# Designing a minibinder against a flavodoxin domain

A tyrosine sits on a loop at the binding site of this flavodoxin domain-containing protein from Methanomassiliicoccales. Nearby lie a stretch of hydrophobic side chains and a scattering of charges. The binder is a 70-residue minibinder with two helices.

Target sequence: MSTLVAYGTRWGSTKDVAMELASLIRKKGISTDMVDLGKNDTIDLEPYDMVVIGSGIAYGSWSKGAVRFLERNAKTLSDKRLAMFACCGDLLFDPSKTEEYENRYLREVAKKFELEPFSLGLFGGVIDFERYSFLVKGILSMRNAGKKDMKERGIDPDRPYDFRDWDMIRAWGESLLEDD

Starting binder: SLFSFDFDDSESEEETAARIAKKQAELIKFLKAGINGKEPTPEEFRQALLLLVFLMEQHEAVVDEIAEEQ

Modelled complex:
Amino acid sequence: MSTLVAYGTRWGSTKDVAMELASLIRKKGISTDMVDLGKNDTIDLEPYDMVVIGSGIAYGSWSKGAVRFLERNAKTLSDKRLAMFACCGDLLFDPSKTEEYENRYLREVAKKFELEPFSLGLFGGVIDFERYSFLVKGILSMRNAGKKDMKERGIDPDRPYDFRDWDMIRAWGESLLEDD
Amino acid sequence: SLFSFDFDDSESEEETAARIAKKQAELIKFLKAGINGKEPTPEEFRQALLLLVFLMEQHEAVVDEIAEEQ
């Protein structure tokens, strides 16, 4: 068995998930390649028995590179053991809609390309204050809030806010290797 | 709610961008001065700031994908 882990990402949070999944699969002795679908939109799928494909969600959609990959390879992917995952920030702000997001970002995407993945994973993401540190510092300064006081209240502008459930991600990755 | 944003598949990118911009403006106003003279609680401040940064990342991510197509 040889596996491809393909991912669409903008800021690296989905890449981190893809790297962990590839690491888990490799630990089971399975040859595993990774591809960034934003950088490589042509790939020969023939060597792979299993394909794991995921995307971060922006503007409520999969990345364009990941969509193009699905469009180009839908027929070939239908002959593969296929798993799909998505990393979306929506879960932080509206967790009561988890089933709706799983349907929107995974089941409907698979249906659009006539794919029948054997497993679906829906995960959180990362909010990176570093990219907007000037704005964050400006707002904190206007309120005369100390960094220490804000950290005690759960806001740490010096580090990213990671709401990916890594135990769930690892459990999902392990489940991909169990035949029923 | 001020502390959430729901994407709508039936909207154009232009319509979504307009709703994001409106929400960002509302969040900035709230973060600076609260609502009706009532300061945000620490939890309200945290949620509003997280959502503001999230929405800014959404817009920047779309721009970066457009540039990559060239």

Every structure here is a model, and every effect on binding comes from computation, not experiment. Each design makes its swaps in the binder and is compared with the best design so far, initially the starting sequence.

## 1. Positions 53 and 58

Should we worry that V to L at position 53 and Q to E at position 58 might wreck predicted binding?

Result: Yes, binding is predicted to worsen greatly, and both swaps are dropped. In helix 2, V53 rests against target I127, F129 and Y132, while Q58 hydrogen-bonds to the backbone of target Y59, the loop tyrosine. One swap adds bulk and the other charge, but the variant has no reliable placement to show which matters.

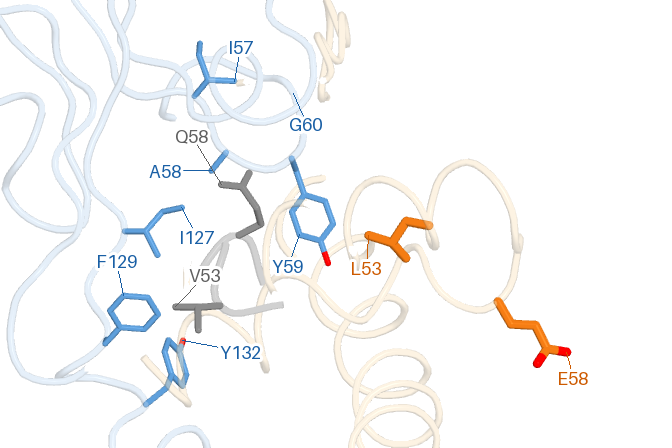
V to L at 53 and Q to E at 58, overlaid on the earlier pose near target Y59, I127, F129 and Y132, with old side chains gray, new ones orange and target residues blue. Each close-up shows one of several predicted models, with close polar atoms joined by dashes; the description keeps to bonds found in a majority of the models.

## 2. Positions 20 and 45

Would I to A at position 20 and F to N at position 45 be a step backward in predicted binding?

Result: Yes, a large predicted step backward. I20, in helix 1, touches target Y59, and F45, in helix 2, lies against target I139, L140, R143 and M150. Smaller replacements probably strip away hydrophobic contact, though the new pose is uncertain and neither swap is isolated.

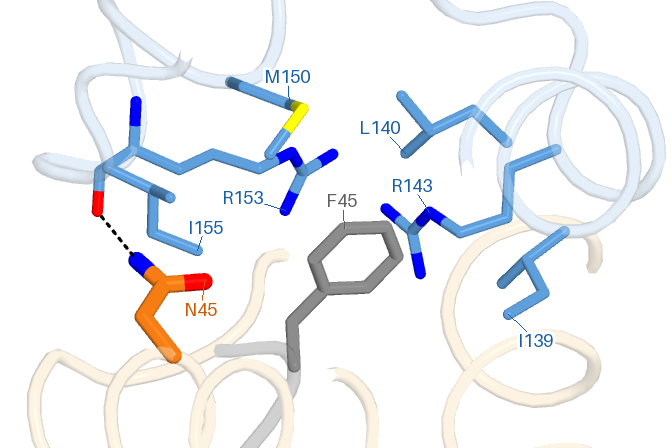
F to N at 45, near target I139, L140, R143 and M150.

## 3. Position 58

Does Q to N at position 58 strengthen or weaken the modelled complex?

Result: It weakens the modelled complex. Asparagine keeps the amide but is a carbon shorter, which might disturb the hydrogen bond to target Y59. Without a dependable pose, that remains a guess.

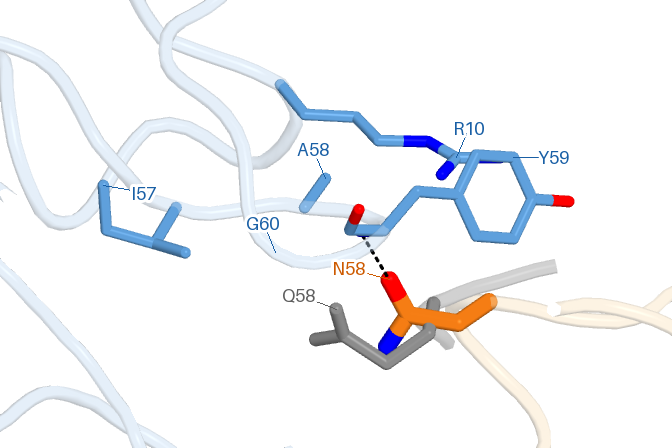
Q to N at 58, near target A58, Y59 and G60.

## 4. Positions 46 and 54

Does predicted binding survive R to L at position 46 and F to S at position 54 intact?

Result: No, predicted binding falls sharply. R46 hydrogen-bonds to target Y161 and the G154 backbone, which a leucine side chain cannot do. F54 covers target G89, F93 and I127, too broad a surface for serine. Either loss could explain why the model finds no convincing pose.

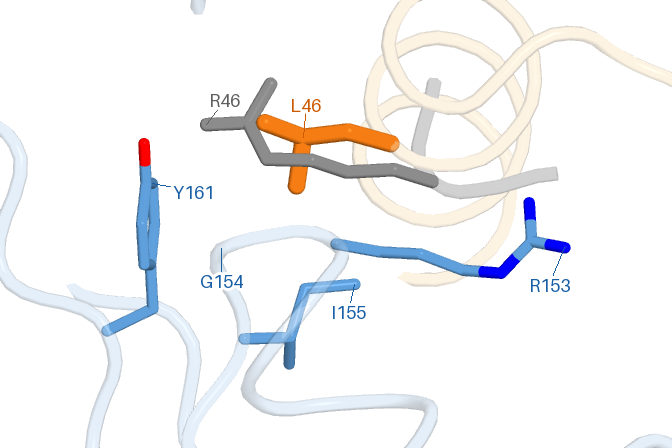
R to L at 46, near target G154, I155 and Y161.

## 5. Positions 16 and 50

What do T to K at position 16 and L to A at position 50 do to predicted affinity?

Result: They lower predicted affinity greatly. T16 touches target Y59, and L50 nestles among target F93, I127, F129 and Y161. Alanine would probably leave a hollow there, but the pose is unresolved and the lysine may share the blame.

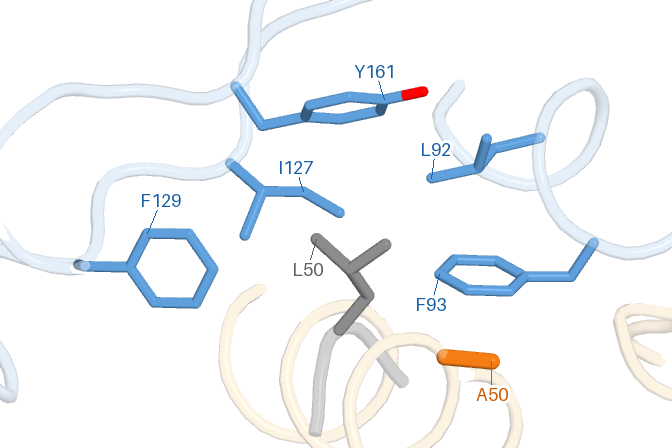
L to A at 50, overlaid on the earlier pose near target F93, I127, F129 and Y161.

## 6. Positions 60 and 69

What is the call on E to Q at position 60 and E to L at position 69: keep, cut or indifferent?

Result: Cut; predicted binding is far worse. E60 forms a salt bridge with target R131 and a hydrogen bond with Y132, while E69 pairs with target K64. Neutral replacements cannot make salt bridges, a plausible cause, although no trustworthy pose emerges.

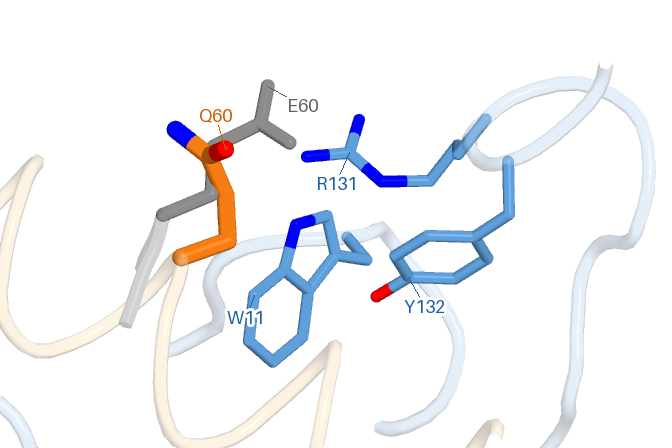
E to Q at 60, near target W11, R131 and Y132.

## 7. Positions 51 and 57

Is there reason to fear for predicted binding with L to M at position 51 and E to R at position 57?

Result: No, binding is predicted to improve, and this becomes the best design so far. M51 touches target F93 as leucine did, and its flexible chain may fit the ring better. R57 retains glutamate's contact with target Y132 and a hydrogen bond to the D128 backbone, and also reaches W11. This design cannot divide the credit.

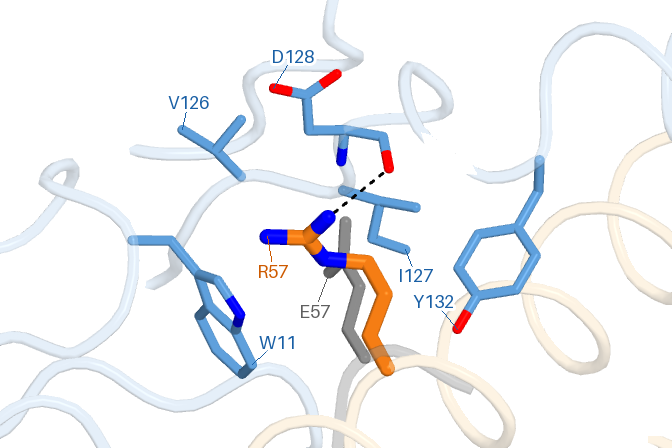
E to R at 57, near target W11, D128 and Y132.

## 8. Positions 66 and 68

Would I to M at position 66 and E to D at position 68 set predicted binding back?

Result: No, predicted binding stands still, and the swaps are not kept. Near the end of helix 2, I66 only grazes target K64, and E68 target G38. Their replacements make no lasting contact, so little seems to be at stake here.

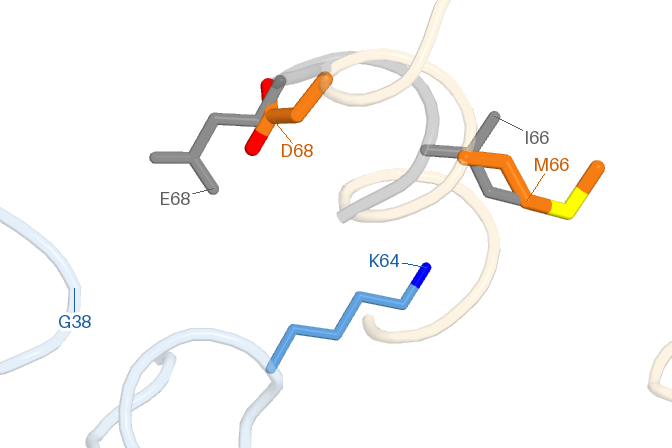
I to M at 66 and E to D at 68, near target G38 and K64.

## 9. Positions 6 and 60

Do D to N at position 6 and E to M at position 60 strengthen or weaken the modelled complex?

Result: They weaken the modelled complex. D6, in the binder's opening loop, pairs with target K97 and hydrogen-bonds to Y101; asparagine merely brushes them. M60 gives up the salt bridge to target R131 and the hydrogen bond to Y132. Either missing acid could be responsible.

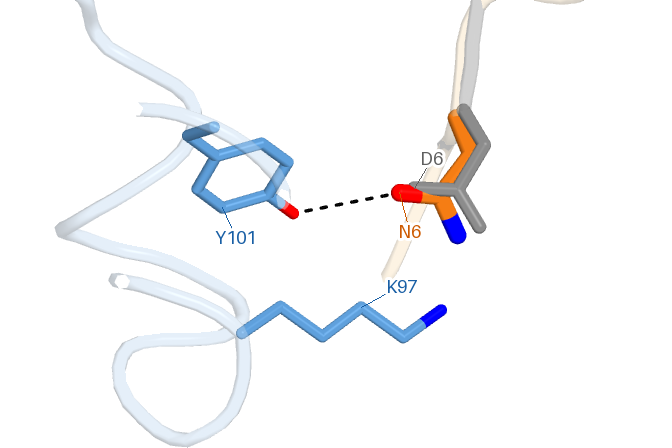
D to N at 6, near target K97 and Y101.

## 10. Positions 13 and 62

Does predicted binding come through E to L at position 13 and V to A at position 62 intact?

Result: Yes, and predicted binding improves, making this the best design so far. L13, in helix 1, settles against target Y59, which glutamate hardly reached, and A62 keeps valine's contact with it. Binder A61 and E65 now meet Y59 as T16 and I20 withdraw, and binder D64 pairs with target R10. Together the swaps seem to give the ring a better nonpolar seat.

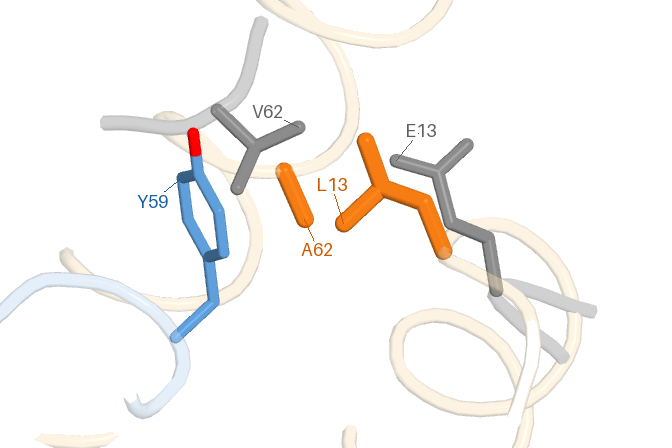
E to L at 13 and V to A at 62, around target Y59.

## 11. Positions 50 and 58

How do L to I at position 50 and Q to D at position 58 affect predicted affinity?

Result: Predicted affinity holds steady, and neither swap is adopted. Isoleucine meets the same hydrophobic target residues as leucine. D58 preserves the hydrogen bond to the target Y59 backbone, so short length or negative charge alone seems a poor explanation for designs 1 and 3, though the surrounding binder has since changed.

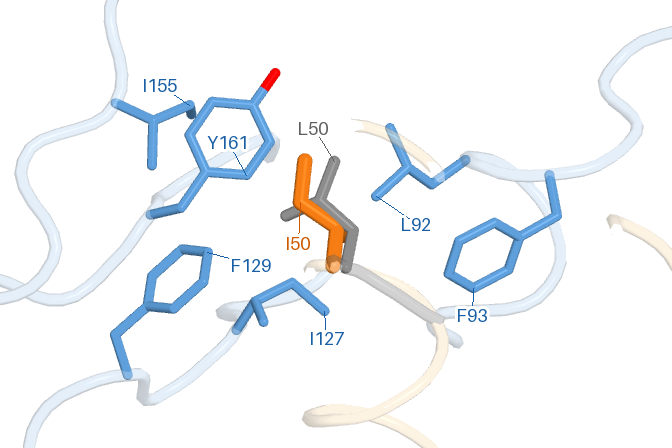
L to I at 50, near target F93, I127, F129, I155 and Y161.

## 12. Positions 31 and 65

Keep, cut or indifferent: L to R at position 31 and E to D at position 65?

Result: Cut; predicted binding worsens. R31, in helix 1, still touches target I139 but brings charge to a hydrophobic neighbor. D65 trades a salt bridge with target K64 for one with R10, which binder D64 loses. Either the mismatch or the reshuffling could be costly.

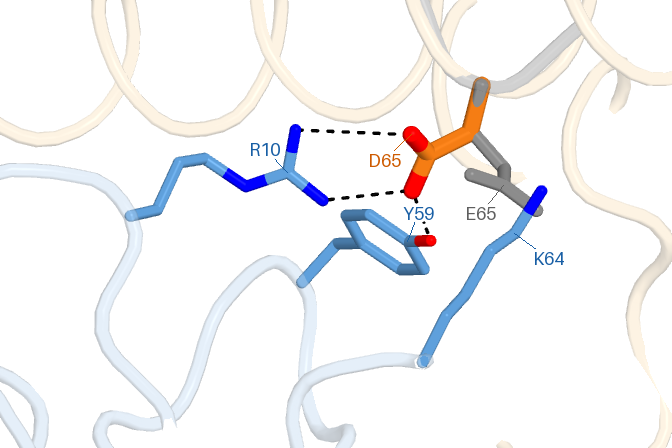
E to D at 65, near target R10, Y59 and K64.

## 13. Position 56

Should M to Y at position 56 make us uneasy about predicted binding?

Result: Yes, binding is predicted to worsen. Tyrosine keeps methionine's contacts with target Y132 and L135 and adds F134. Elsewhere, binder L49 leaves target V136, and binder R46 loses its hydrogen bond to the target R153 backbone. The rigid ring may nudge helix 2 out of place.

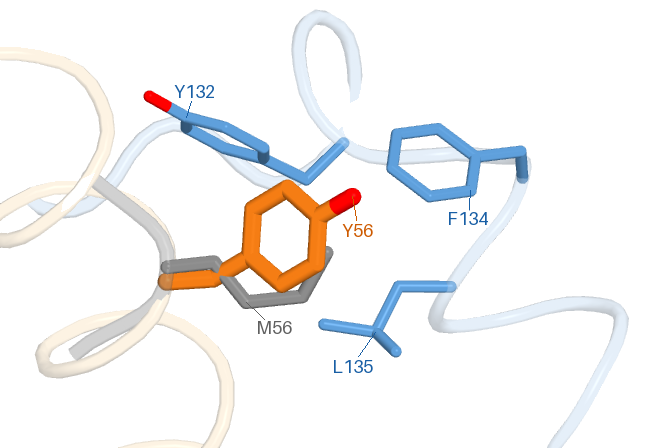
M to Y at 56, near target Y132, F134 and L135.

## 14. Positions 9 and 53

Would D to F at position 9 and V to F at position 53 be a step backward for the modelled complex?

Result: No, predicted binding stays level, and the swaps are set aside. F9, in the loop, removes a like-charge encounter with target E108 and touches G60 and R104. F53 leaves target I127 but reaches L135, V136 and I139. Position 53 appears to have room for bulk, though gains and losses might cancel.

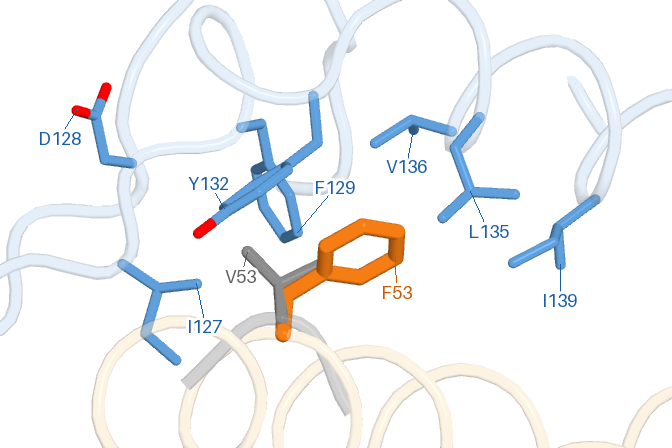
V to F at 53, near target F129, Y132, L135, V136 and I139.

## 15. Positions 60 and 64

Do E to R at position 60 and D to W at position 64 tighten or loosen predicted binding?

Result: They loosen predicted binding. R60 puts a positive charge beside target R131, likely turning attraction into repulsion. W64 gives up the salt bridge to target R10 and finds no stable partner. Both changes may contribute.

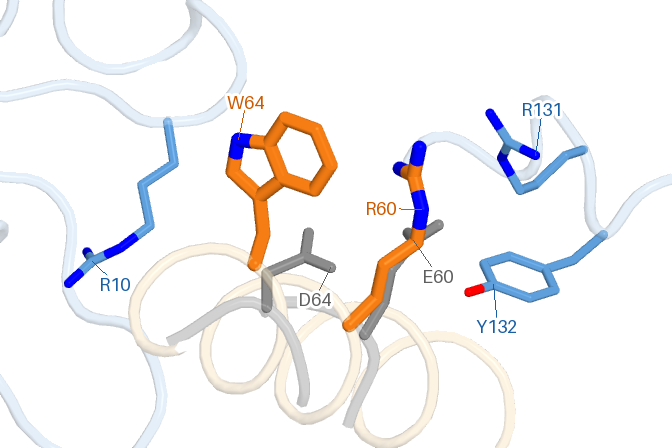
E to R at 60 and D to W at 64, near target R10, R131 and Y132.

## 16. Position 7

Does predicted binding survive F to L at position 7 intact?

Result: No, predicted binding weakens greatly. From the loop, F7 lies against target Y59 and G60, and its backbone hydrogen-bonds to R104. Leucine keeps only G60, and binder A61 and E65 also lose Y59. The flat aromatic ring seems to hold this cluster together.

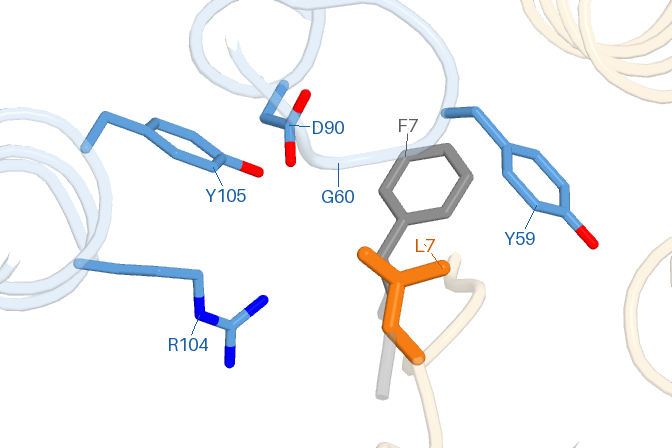
F to L at 7, near target Y59, G60 and R104.

## 17. Position 57

What does R to E at position 57 do to predicted affinity?

Result: It raises predicted affinity, giving a new best design so far. Both residues touch target W11 and Y132, but in this comparison only glutamate hydrogen-bonds to the D128 backbone, perhaps because it accepts a bond from the backbone NH. Since this reverses a swap from design 7, that earlier gain probably came from M51.

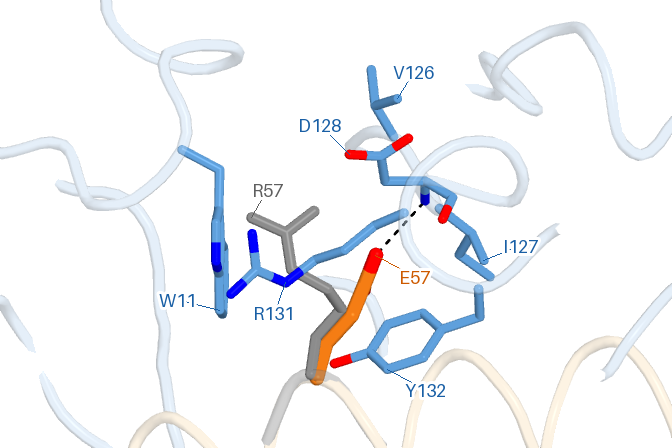
R to E at 57, near target W11, D128 and Y132.

## 18. Positions 42 and 58

What is the verdict on P to D at position 42 and Q to R at position 58: keep, cut or indifferent?

Result: Cut; predicted binding worsens. At the start of helix 2, proline only skims the target, whereas D42 pairs with target R143 but approaches the like charge of D149. R58 hydrogen-bonds to the backbone of target I57 and A58 instead of Y59. Repulsion or the displaced bond could outweigh the new contacts.

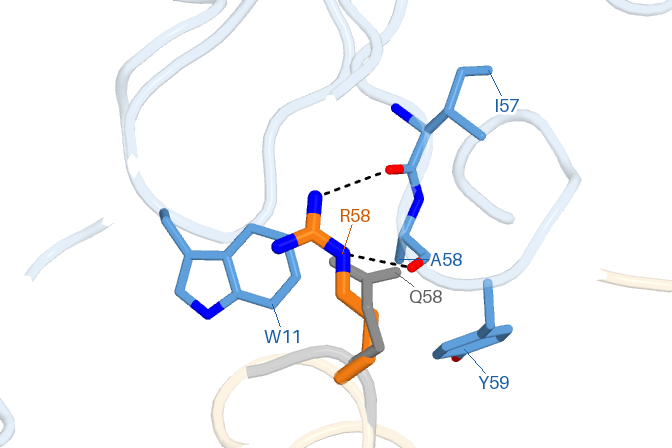
Q to R at 58, near target W11, I57, A58 and Y59.

## What the predictions favor

Design 17 is the best overall, with predicted binding far better than the start and a confidently modelled interface. It carries E to L at position 13, L to M at position 51 and V to A at position 62.

Final binder: SLFSFDFDDSESLEETAARIAKKQAELIKFLKAGINGKEPTPEEFRQALLMLVFLMEQHEAAVDEIAEEQ

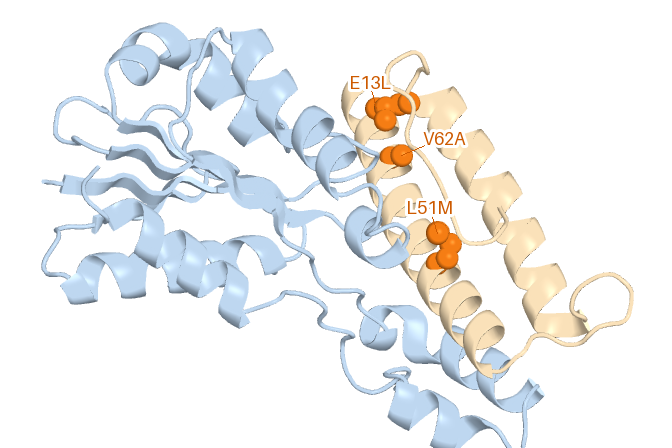
The final complex, with the target pale blue, the binder pale orange and the side chains that differ from the start as orange spheres.

Around target Y59, the predictions favor aromatic F7, with nonpolar L13 and small A62 as a pair. Q58 supplies a hydrogen bond to that tyrosine's backbone.

Along the target's hydrophobic stretch, from F93 and I127 to I139 and M150, they favor substantial nonpolar side chains at binder positions 31, 45, 50, 51 and 54, and flexible methionine at 56. Position 53 appears to accept valine or phenylalanine.

For polar contacts, they favor glutamate at 57, arginine at 46, and acids at 6, 60, 64 and 65 facing target K97, R131, R10 and K64. Apart from position 57, these preferences rest on paired swaps and are less certain.

The predictions argue against leucine at 7, tyrosine at 56 and asparagine at 58. More tentatively, they discourage shrinking the hydrophobic core of the interface, removing the acid at 60, and placing like charges beside target R131 or D149.